# Nanobody variants against 4-carboxymuconolactone decarboxylase

The target is bacterial 4-carboxymuconolactone decarboxylase.

Target sequence: MQTRREVLGDEHVDRATATATSFGRPWQEFITRYAWGGAWSRPGLDRRTRSAITLAALISMRAENEIGMHVRAALRNGLSVEEITEVFIHTAIYAGVPASNSAFAVARRVLQEEGAID

Starting nanobody, numbered sequentially along the chain: EVQLVESGGGLVQPGRSLTLSCAASGFTNFVLFAGWYRQAPGKQRELVALIRFGSIDYADSVKGRFTISRDNAKNSIYLQMNSLRPEDTALYYCAKVLTRISDTRFSPKYYWGQGTQVTVSS

Predicted structure:
Amino acid sequence: MQTRREVLGDEHVDRATATATSFGRPWQEFITRYAWGGAWSRPGLDRRTRSAITLAALISMRAENEIGMHVRAALRNGLSVEEITEVFIHTAIYAGVPASNSAFAVARRVLQEEGAID
Amino acid sequence: EVQLVESGGGLVQPGRSLTLSCAASGFTNFVLFAGWYRQAPGKQRELVALIRFGSIDYADSVKGRFTISRDNAKNSIYLQMNSLRPEDTALYYCAKVLTRISDTRFSPKYYWGQGTQVTVSS
């Protein structure tokens, strides 16, 4: 749970925890154990690098619902707006322009909401 | 309409403390990208402390003496200034910082308050 809060932020985790139902509880336990405890907490790559990889993977999968959350996480892990932009541009080379273009639309909205850009 | 209002400046003796406050209106998530700058007479405006979402940057000259904090509910940031020195004398500005994107270039965009004077003198 601590790693999840450090990456996603207390507000996000508190919302997910507060709205969890008995249906959602097994999934939340799995995510906490395997993703956050198993991968994100490992010392072999820093969190900045892990965020960039995560964004590239989500763009490639066209997982738009998750891209917004991980743009916020990237900011929390220390990526600048410029660095996030470069991840999207580089990813387009291998995942295609349409996937990255859709990701830019999500990111613009999130960055405006968080007060990072105009 | 956007507005930044600083307060808390004054004249103090060396070694004493001051707390500056800045309240904002008209900004979304002001406390996530905001900070303090200062300008001494005849010098350029320089960073003192800046919040960037999940990180805080301090100027080397104030590390360990100054602490920036925030109160999201009051849409406010604060600067606790301890062990003040004469070289801390300056006009202190509250700032909101955005990333401006123009063509393929990235640059900061600042919104400034009016400033609050801090004078450290015997």
């Amino acid at each position: 749970m601590q790693t999840r809060r450090e990456v996603l932020g207390d507000e996000h985790v508190d919302r997910a925890t507060a709205t969890a139902t008995s249906f959602g509880r097994p999934w939340q336990e799995f995510i906490t154990r395997y993703a956050w405890g198993g991968a994100w907490s490992r010392p072999g790559l820093d969190r900045r690098t892990r965020s960039a990889i995560t964004l590239a993977a989500l763009i490639s999968m066209r997982a738009e619902n998750e891209i917004g959350m991980h743009v916020r996480a990237a900011l929390r892990n220390g990526l600048s707006v410029e660095e996030i932009t470069e991840v999207f541009i580089h990813t387009a080379i291998y995942a295609g322009v349409p996937a990255s273009n859709s990701a830019f639309a999500v990111a613009r909205r999130v960055l405006q909401e968080e007060g990072a850009i105009d | 309409e956007v507005q930044l209002v600083e307060s808390g400046g004054g004249l103090v003796q060396p070694g004493r403390s001051l707390t500056l406050s800045c309240a904002a209106s008209g900004f979304t998530n002001f406390v996530l990208f905001a900070g303090w700058y200062r300008q001494a007479p005849g010098k350029q405006r320089e960073l003192v402390a800046l919040i960037r979402f999940g990180s805080i940057d301090y100027a080397d000259s104030v590390k360990g003496r100054f602490t920036i904090s925030r109160d999201n509910a009051k849409n406010s940031i604060y600067l606790q200034m301890n062990s003040l020195r004469p070289e801390d004398t300056a006009l202190y500005y509250c700032a909101k910082v955005l990333t401006r994107i123009s063509d393929t270039r990235f640059s900061p965009k600042y919104y400034w308050g009016q400033g609050t004077q801090v004078t450290v003198s015997s």

All structures and outcomes here are computed predictions, untested by experiment.

## Leu98→Thr + Lys109→His

Q: In the binder's CDR3, Leu98 rests against target loop residues Gly115, Ala116 and Ile117, and Lys109 forms a salt bridge with target Asp118. What happens with threonine at 98 and histidine at 109?

A: The variant comes out ahead in the prediction and becomes the running best. Thr98 touches target Ile117 and hydrogen-bonds to target Asp118, which His109 only grazes but binder Tyr111 now also bonds to. These hydrogen bonds may outweigh the lost salt bridge, though neither edit can be credited alone.

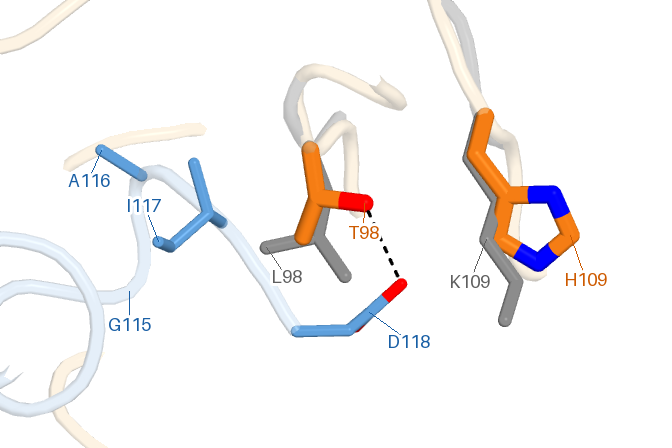
Leu98→Thr + Lys109→His beside target Gly115 to Asp118, with old side chains gray, new ones orange and target residues blue. The close-ups each come from a single predicted structure, whose polar contacts are dashed; the text counts only contacts that most of the models share.

## Gly54→Ile + Thr98→Leu

Q: Gly54 in CDR2 brushes target Leu75 and Arg76, while Thr98 bonds to target Asp118. How do isoleucine at 54 and a return to leucine at 98 fare?

A: They fall far behind in the prediction, with no reliable placement on the target. The start accommodates Leu98, so crowding by Ile54 is a plausible but unproven cause.

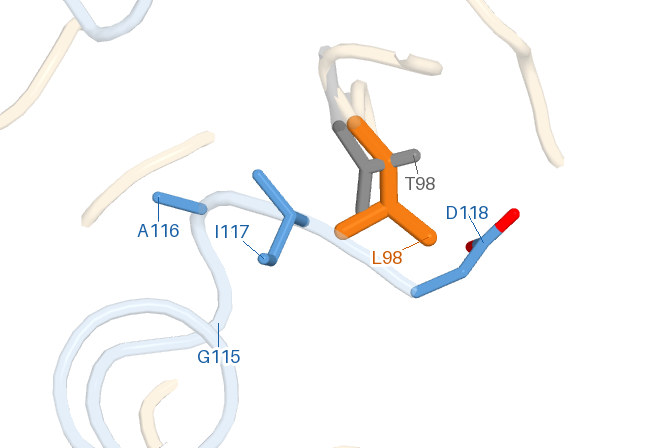
Thr98→Leu beside target Gly115 to Asp118.

## Phe53→Lys

Q: The binder's Phe53 lies against target helix residues Leu75, Arg76 and Glu114. What does lysine do here?

A: It comes out far behind, and the modelled binding position becomes uncertain. Lysine could in principle pair with the glutamate, but this patch probably needs a broad nonpolar surface.

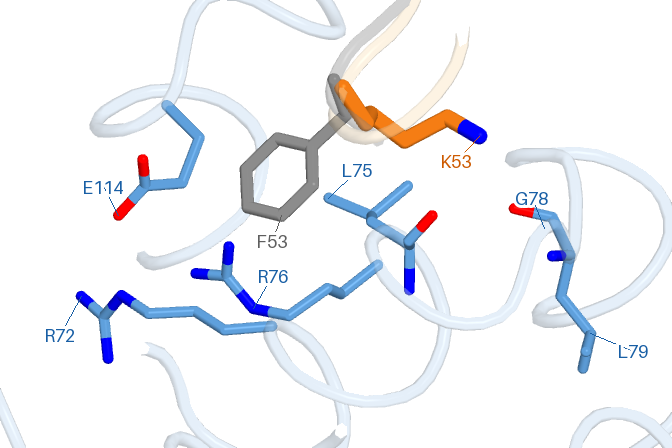
Phe53→Lys, overlaid on the earlier pose, near target Arg72, Leu75, Arg76 and Glu114.

## Thr99→Leu + Tyr111→Phe

Q: Binder Thr99 touches target Val81 and pairs backbones with target Ala116, while Tyr111 bonds to target Asp118. What if they become leucine and phenylalanine?

A: The prediction puts this variant behind. Leu99 keeps the old contacts and also reaches target Glu82 and Asp118, but Phe111 disengages and Thr98 loses its packing against that aspartate. The missing tyrosine hydroxyl may cost more than leucine adds.

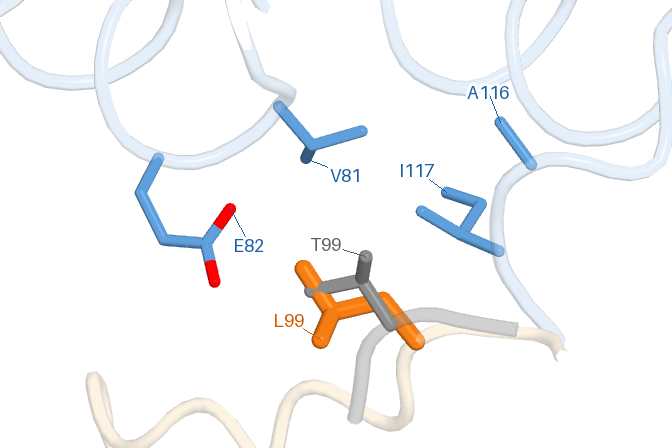
Thr99→Leu near target Val81, Glu82, Ala116 and Ile117.

## Leu32→Ile + Thr99→Ala

Q: Leu32 in CDR1 hardly reaches target Glu114, and Thr99 meets target Val81 and Ala116. What follows from isoleucine at 32 and alanine at 99?

A: The pair lands far behind, without a dependable predicted pose. Alanine may be too small to cover target Val81, although Ile32 could also contribute.

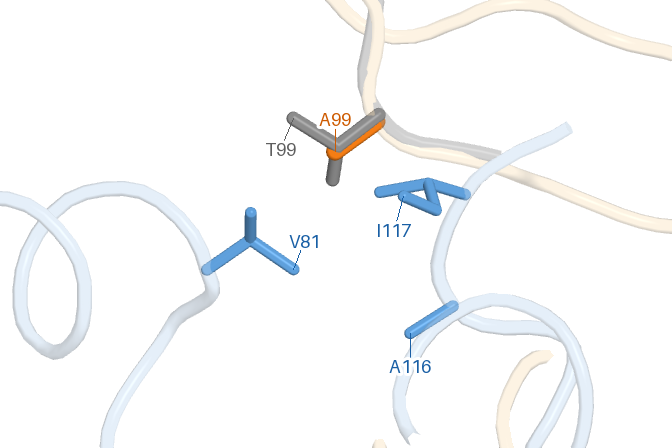
Thr99→Ala near target Val81, Ala116 and Ile117.

## Thr99→Val

Q: Suppose Thr99, against target Val81 and Ala116, becomes valine, exchanging its hydroxyl for a methyl group. Does that matter?

A: The prediction is about level, and the running best keeps threonine. Valine preserves both the packing and the backbone bond, suggesting that shape matters more here than the hydroxyl.

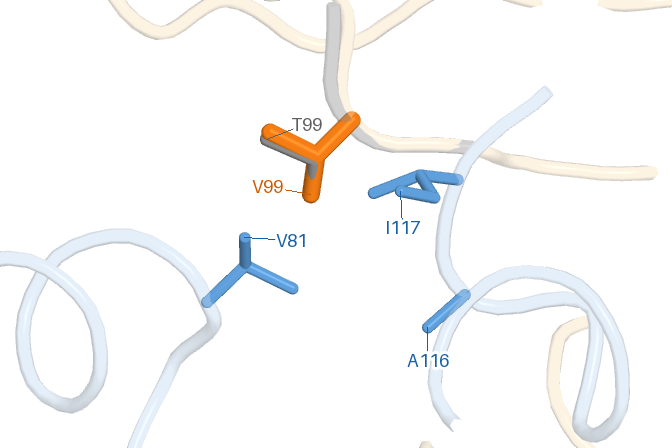
Thr99→Val near target Val81, Ala116 and Ile117.

## Leu32→Lys

Q: Binder Leu32 makes only glancing contact with target Glu114. How does lysine compare?

A: Lysine comes out ahead in the prediction and joins the running best. It lies against the glutamate and forms a salt bridge, probably giving that charge a partner that leucine cannot supply.

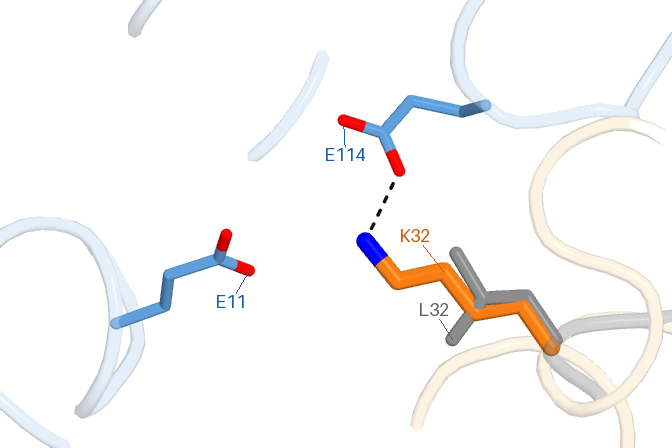
Leu32→Lys with target Glu11 and Glu114.

## Asn29→His + Lys32→His

Q: Binder Asn29 bonds to the backbone of target Glu113 and touches target Glu114, the salt-bridge partner of Lys32. What if both binder residues become histidine?

A: The variant roughly ties in the prediction and is not kept. His29 loses the backbone bond but still touches target Glu114, to which His32 hydrogen-bonds. A salt bridge therefore seems optional at 32.

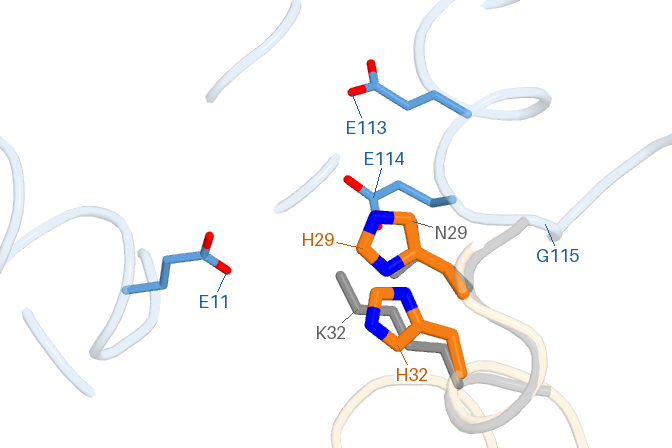
Asn29→His + Lys32→His near target Glu113, Glu114 and Gly115.

## Lys32→Ser + Phe53→Val

Q: Lys32 and Phe53 both meet target Glu114, and the ring also covers target Leu75 and Arg76. How do serine at 32 and valine at 53 do?

A: This variant comes out behind in the prediction. Ser32 only skims the glutamate, Val53 retains just target Leu75 and Arg76, and binder Thr28 and Phe33 also lose packing. Both replacements may be too short.

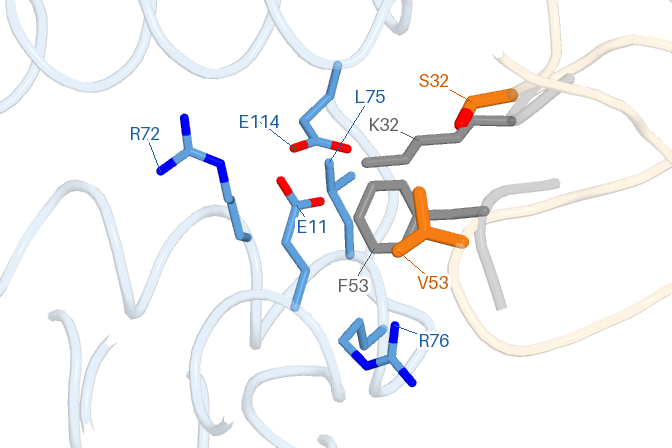
Lys32→Ser + Phe53→Val near target Leu75, Arg76 and Glu114.

## Asn29→Lys + Phe53→Lys

Q: Asn29 engages target Glu113 and Glu114, while Phe53 spans target Leu75, Arg76 and Glu114. What does lysine at both positions bring?

A: The prediction leaves it far behind, with no trustworthy pose. Lys53 alone has a similar effect, so little can be inferred about Lys29.

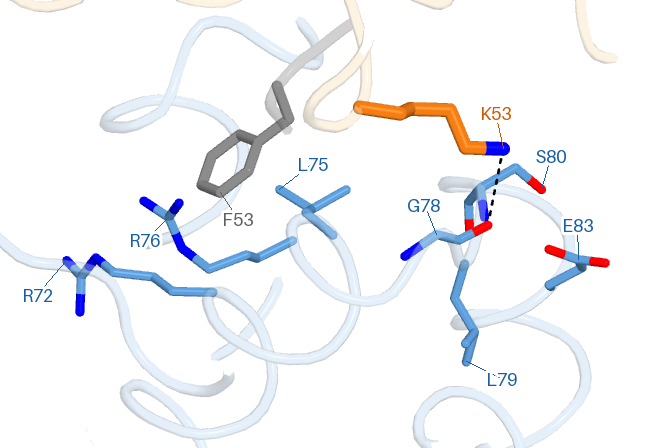
Phe53→Lys near target Arg72, Leu75, Arg76 and Gly78.

## Phe53→Asp

Q: Phe53 touches the target's positively charged Arg76, along with its Leu75 and Glu114. How does negatively charged aspartate fare?

A: It finishes far behind, and no convincing complex is predicted. With either charge faring poorly, losing nonpolar coverage is the likely problem.

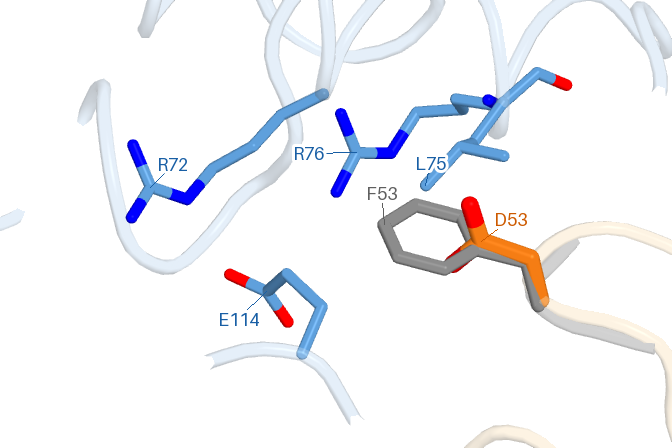
Phe53→Asp, overlaid on the earlier pose, near target Arg72, Leu75, Arg76 and Glu114.

## Thr98→Ser + Phe106→Leu

Q: Thr98 contacts target Ile117 and Asp118, and binder Phe106 lies on target helix residues Val81, Glu82 and Thr85. What happens with their chemical relatives, serine and leucine?

A: Together they drop far behind in the prediction, leaving the pose unresolved. Losing a methyl group and an aromatic ring may loosen CDR3 packing, but the effects cannot be separated.

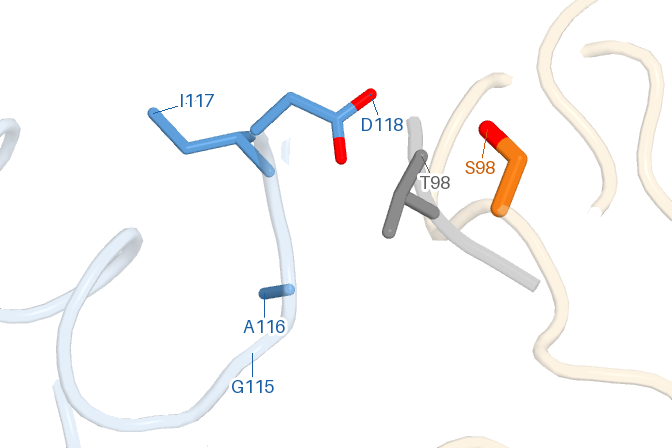
Thr98→Ser, overlaid on the earlier pose, beside target Gly115 to Asp118.

## Phe33→Pro + Thr98→Arg

Q: Binder Phe33 covers target Gly115 and Ala116, and Thr98 meets target Ile117 and Asp118. What about proline at 33 and arginine at 98?

A: The variant comes out far behind in the prediction. Pro33 scarcely reaches the target, and Arg98 lies along the target loop without threonine's hydrogen bond. Lys32 also loses its salt bridge and Phe53 leaves target Arg76, suggesting a wider disturbance.

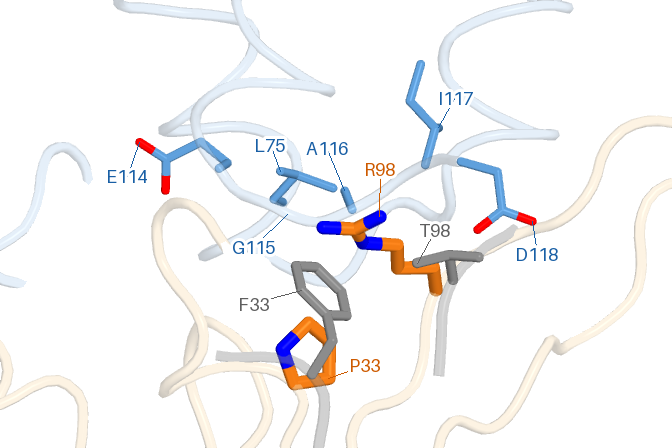
Phe33→Pro + Thr98→Arg near target Leu75 and Glu114 to Asp118.

## Tyr111→His

Q: Binder Tyr111 both touches and hydrogen-bonds to target Asp118. How does histidine, another polar ring, compare?

A: Histidine ends up behind in the prediction. It makes no lasting contact, and Thr98 loses packing against the aspartate, although His109 gains a bond to it. Tyrosine's far-reaching hydroxyl probably matters.

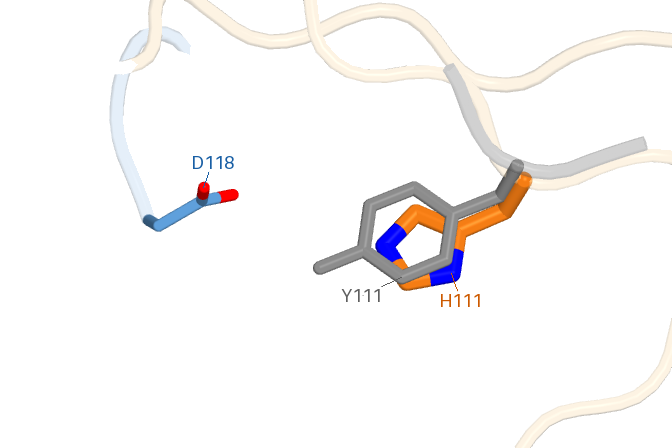
Tyr111→His with target Asp118.

## Thr28→Arg + Asp103→Gly

Q: Binder Thr28 rests on target Glu113, while binder Asp103 has no regular target contact. What do arginine at 28 and glycine at 103 change?

A: The predicted standing hardly moves, and neither edit is kept. Arg28 brushes target Gln112 through Gly115, and Gly103 stays unengaged, so both positions appear peripheral.

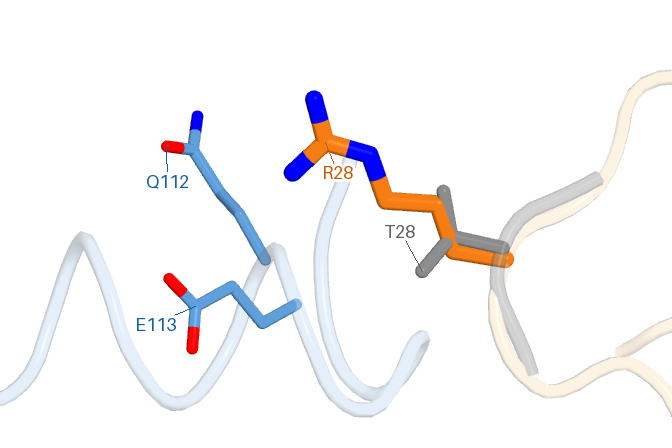
Thr28→Arg near target Gln112 and Glu113.

## Lys32→Asn + Ser55→Asn

Q: Lys32 forms a salt bridge with target Glu114, and Ser55 in CDR2 has no consistent target partner. What if both become asparagine?

A: The pair comes out ahead in the prediction and is carried forward. Asn32 hydrogen-bonds to both side chain and backbone of target Glu114, and Asn55 to the backbone of target Leu75 and Arg76. Amides can donate and accept hydrogen bonds, which probably suits these sites, though each edit's share is unknown.

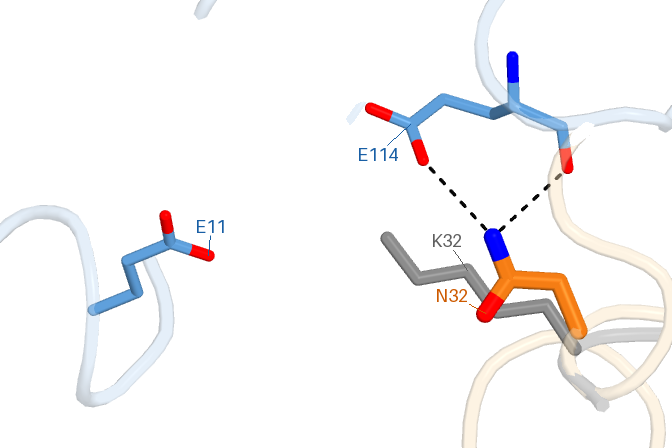
Lys32→Asn with target Glu11 and Glu114.

## Asn55→Leu + Lys96→Tyr

Q: Asn55 bonds to the target backbone at Leu75 and Arg76, and binder Lys96 does so at Gly115. How do leucine at 55 and tyrosine at 96 fare?

A: In the prediction they trail far behind. Tyr96 keeps the backbone bond, but Leu55 merely touches target Arg76. CDR3 gains interactions with target Asp118, while binder Thr28, Asn32 and Phe33 lose contacts. The lost backbone bonds and CDR1 packing plausibly outweigh those gains.

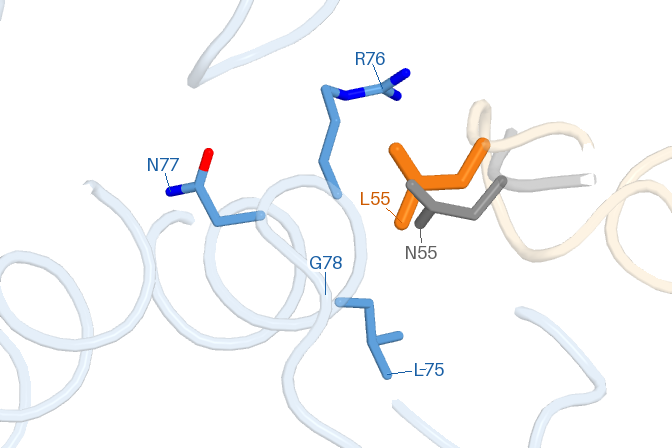
Asn55→Leu beside target Leu75 to Gly78.

## Phe53→Leu

Q: Phe53 now lies against target Arg72, Leu75, Arg76 and Glu114. What happens with leucine, which is also nonpolar?

A: Leucine comes out behind in the prediction. It reaches only target Leu75 and Arg76, and binder Phe33 shifts from target Leu75 to Glu114. The ring's breadth seems important for spanning this patch.

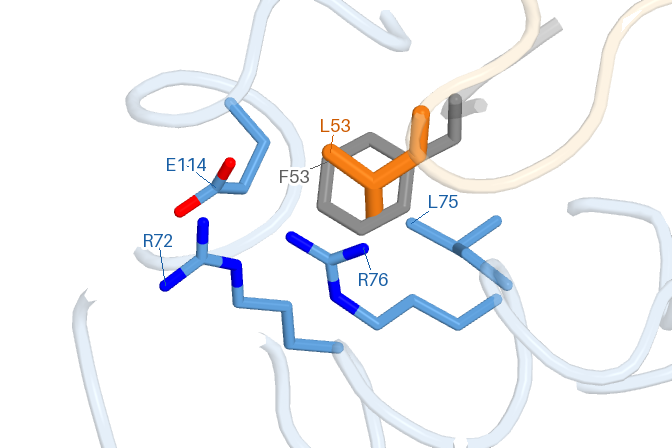
Phe53→Leu near target Arg72, Leu75, Arg76 and Glu114.

## What this target wants from a binder

The overall best carries Leu32→Asn + Ser55→Asn + Leu98→Thr + Lys109→His. It comes out far ahead of the start in the prediction, with moderate confidence in its modelled interface.

Final sequence: EVQLVESGGGLVQPGRSLTLSCAASGFTNFVNFAGWYRQAPGKQRELVALIRFGNIDYADSVKGRFTISRDNAKNSIYLQMNSLRPEDTALYYCAKVTTRISDTRFSPHYYWGQGTQVTVSS

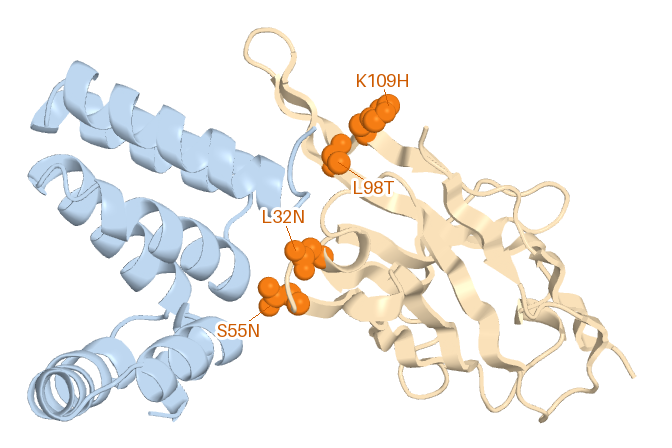
The final complex, with the target pale blue, the binder pale orange and side chains that differ from the start as orange spheres.

The predictions favor nonpolar packing on the target's helices. Binder position 53 does best with phenylalanine, and position 99 accepts a compact, branched threonine or valine against target Val81. Binder Phe33 and Phe106 also look worth keeping, though they are changed only alongside other edits.

Around this packing, the predictions favor well-placed hydrogen bonds: Asn32 to target Glu114, Asn55 to the target backbone at Leu75 and Arg76, and Thr98 and Tyr111 to target Asp118. Binder Asn29 and Lys96 add further bonds to the target backbone.

They disfavor a charged or smaller side chain at 53, replacing Tyr111, and combinations that strip away aromatic packing or the backbone bonds made by Asn55.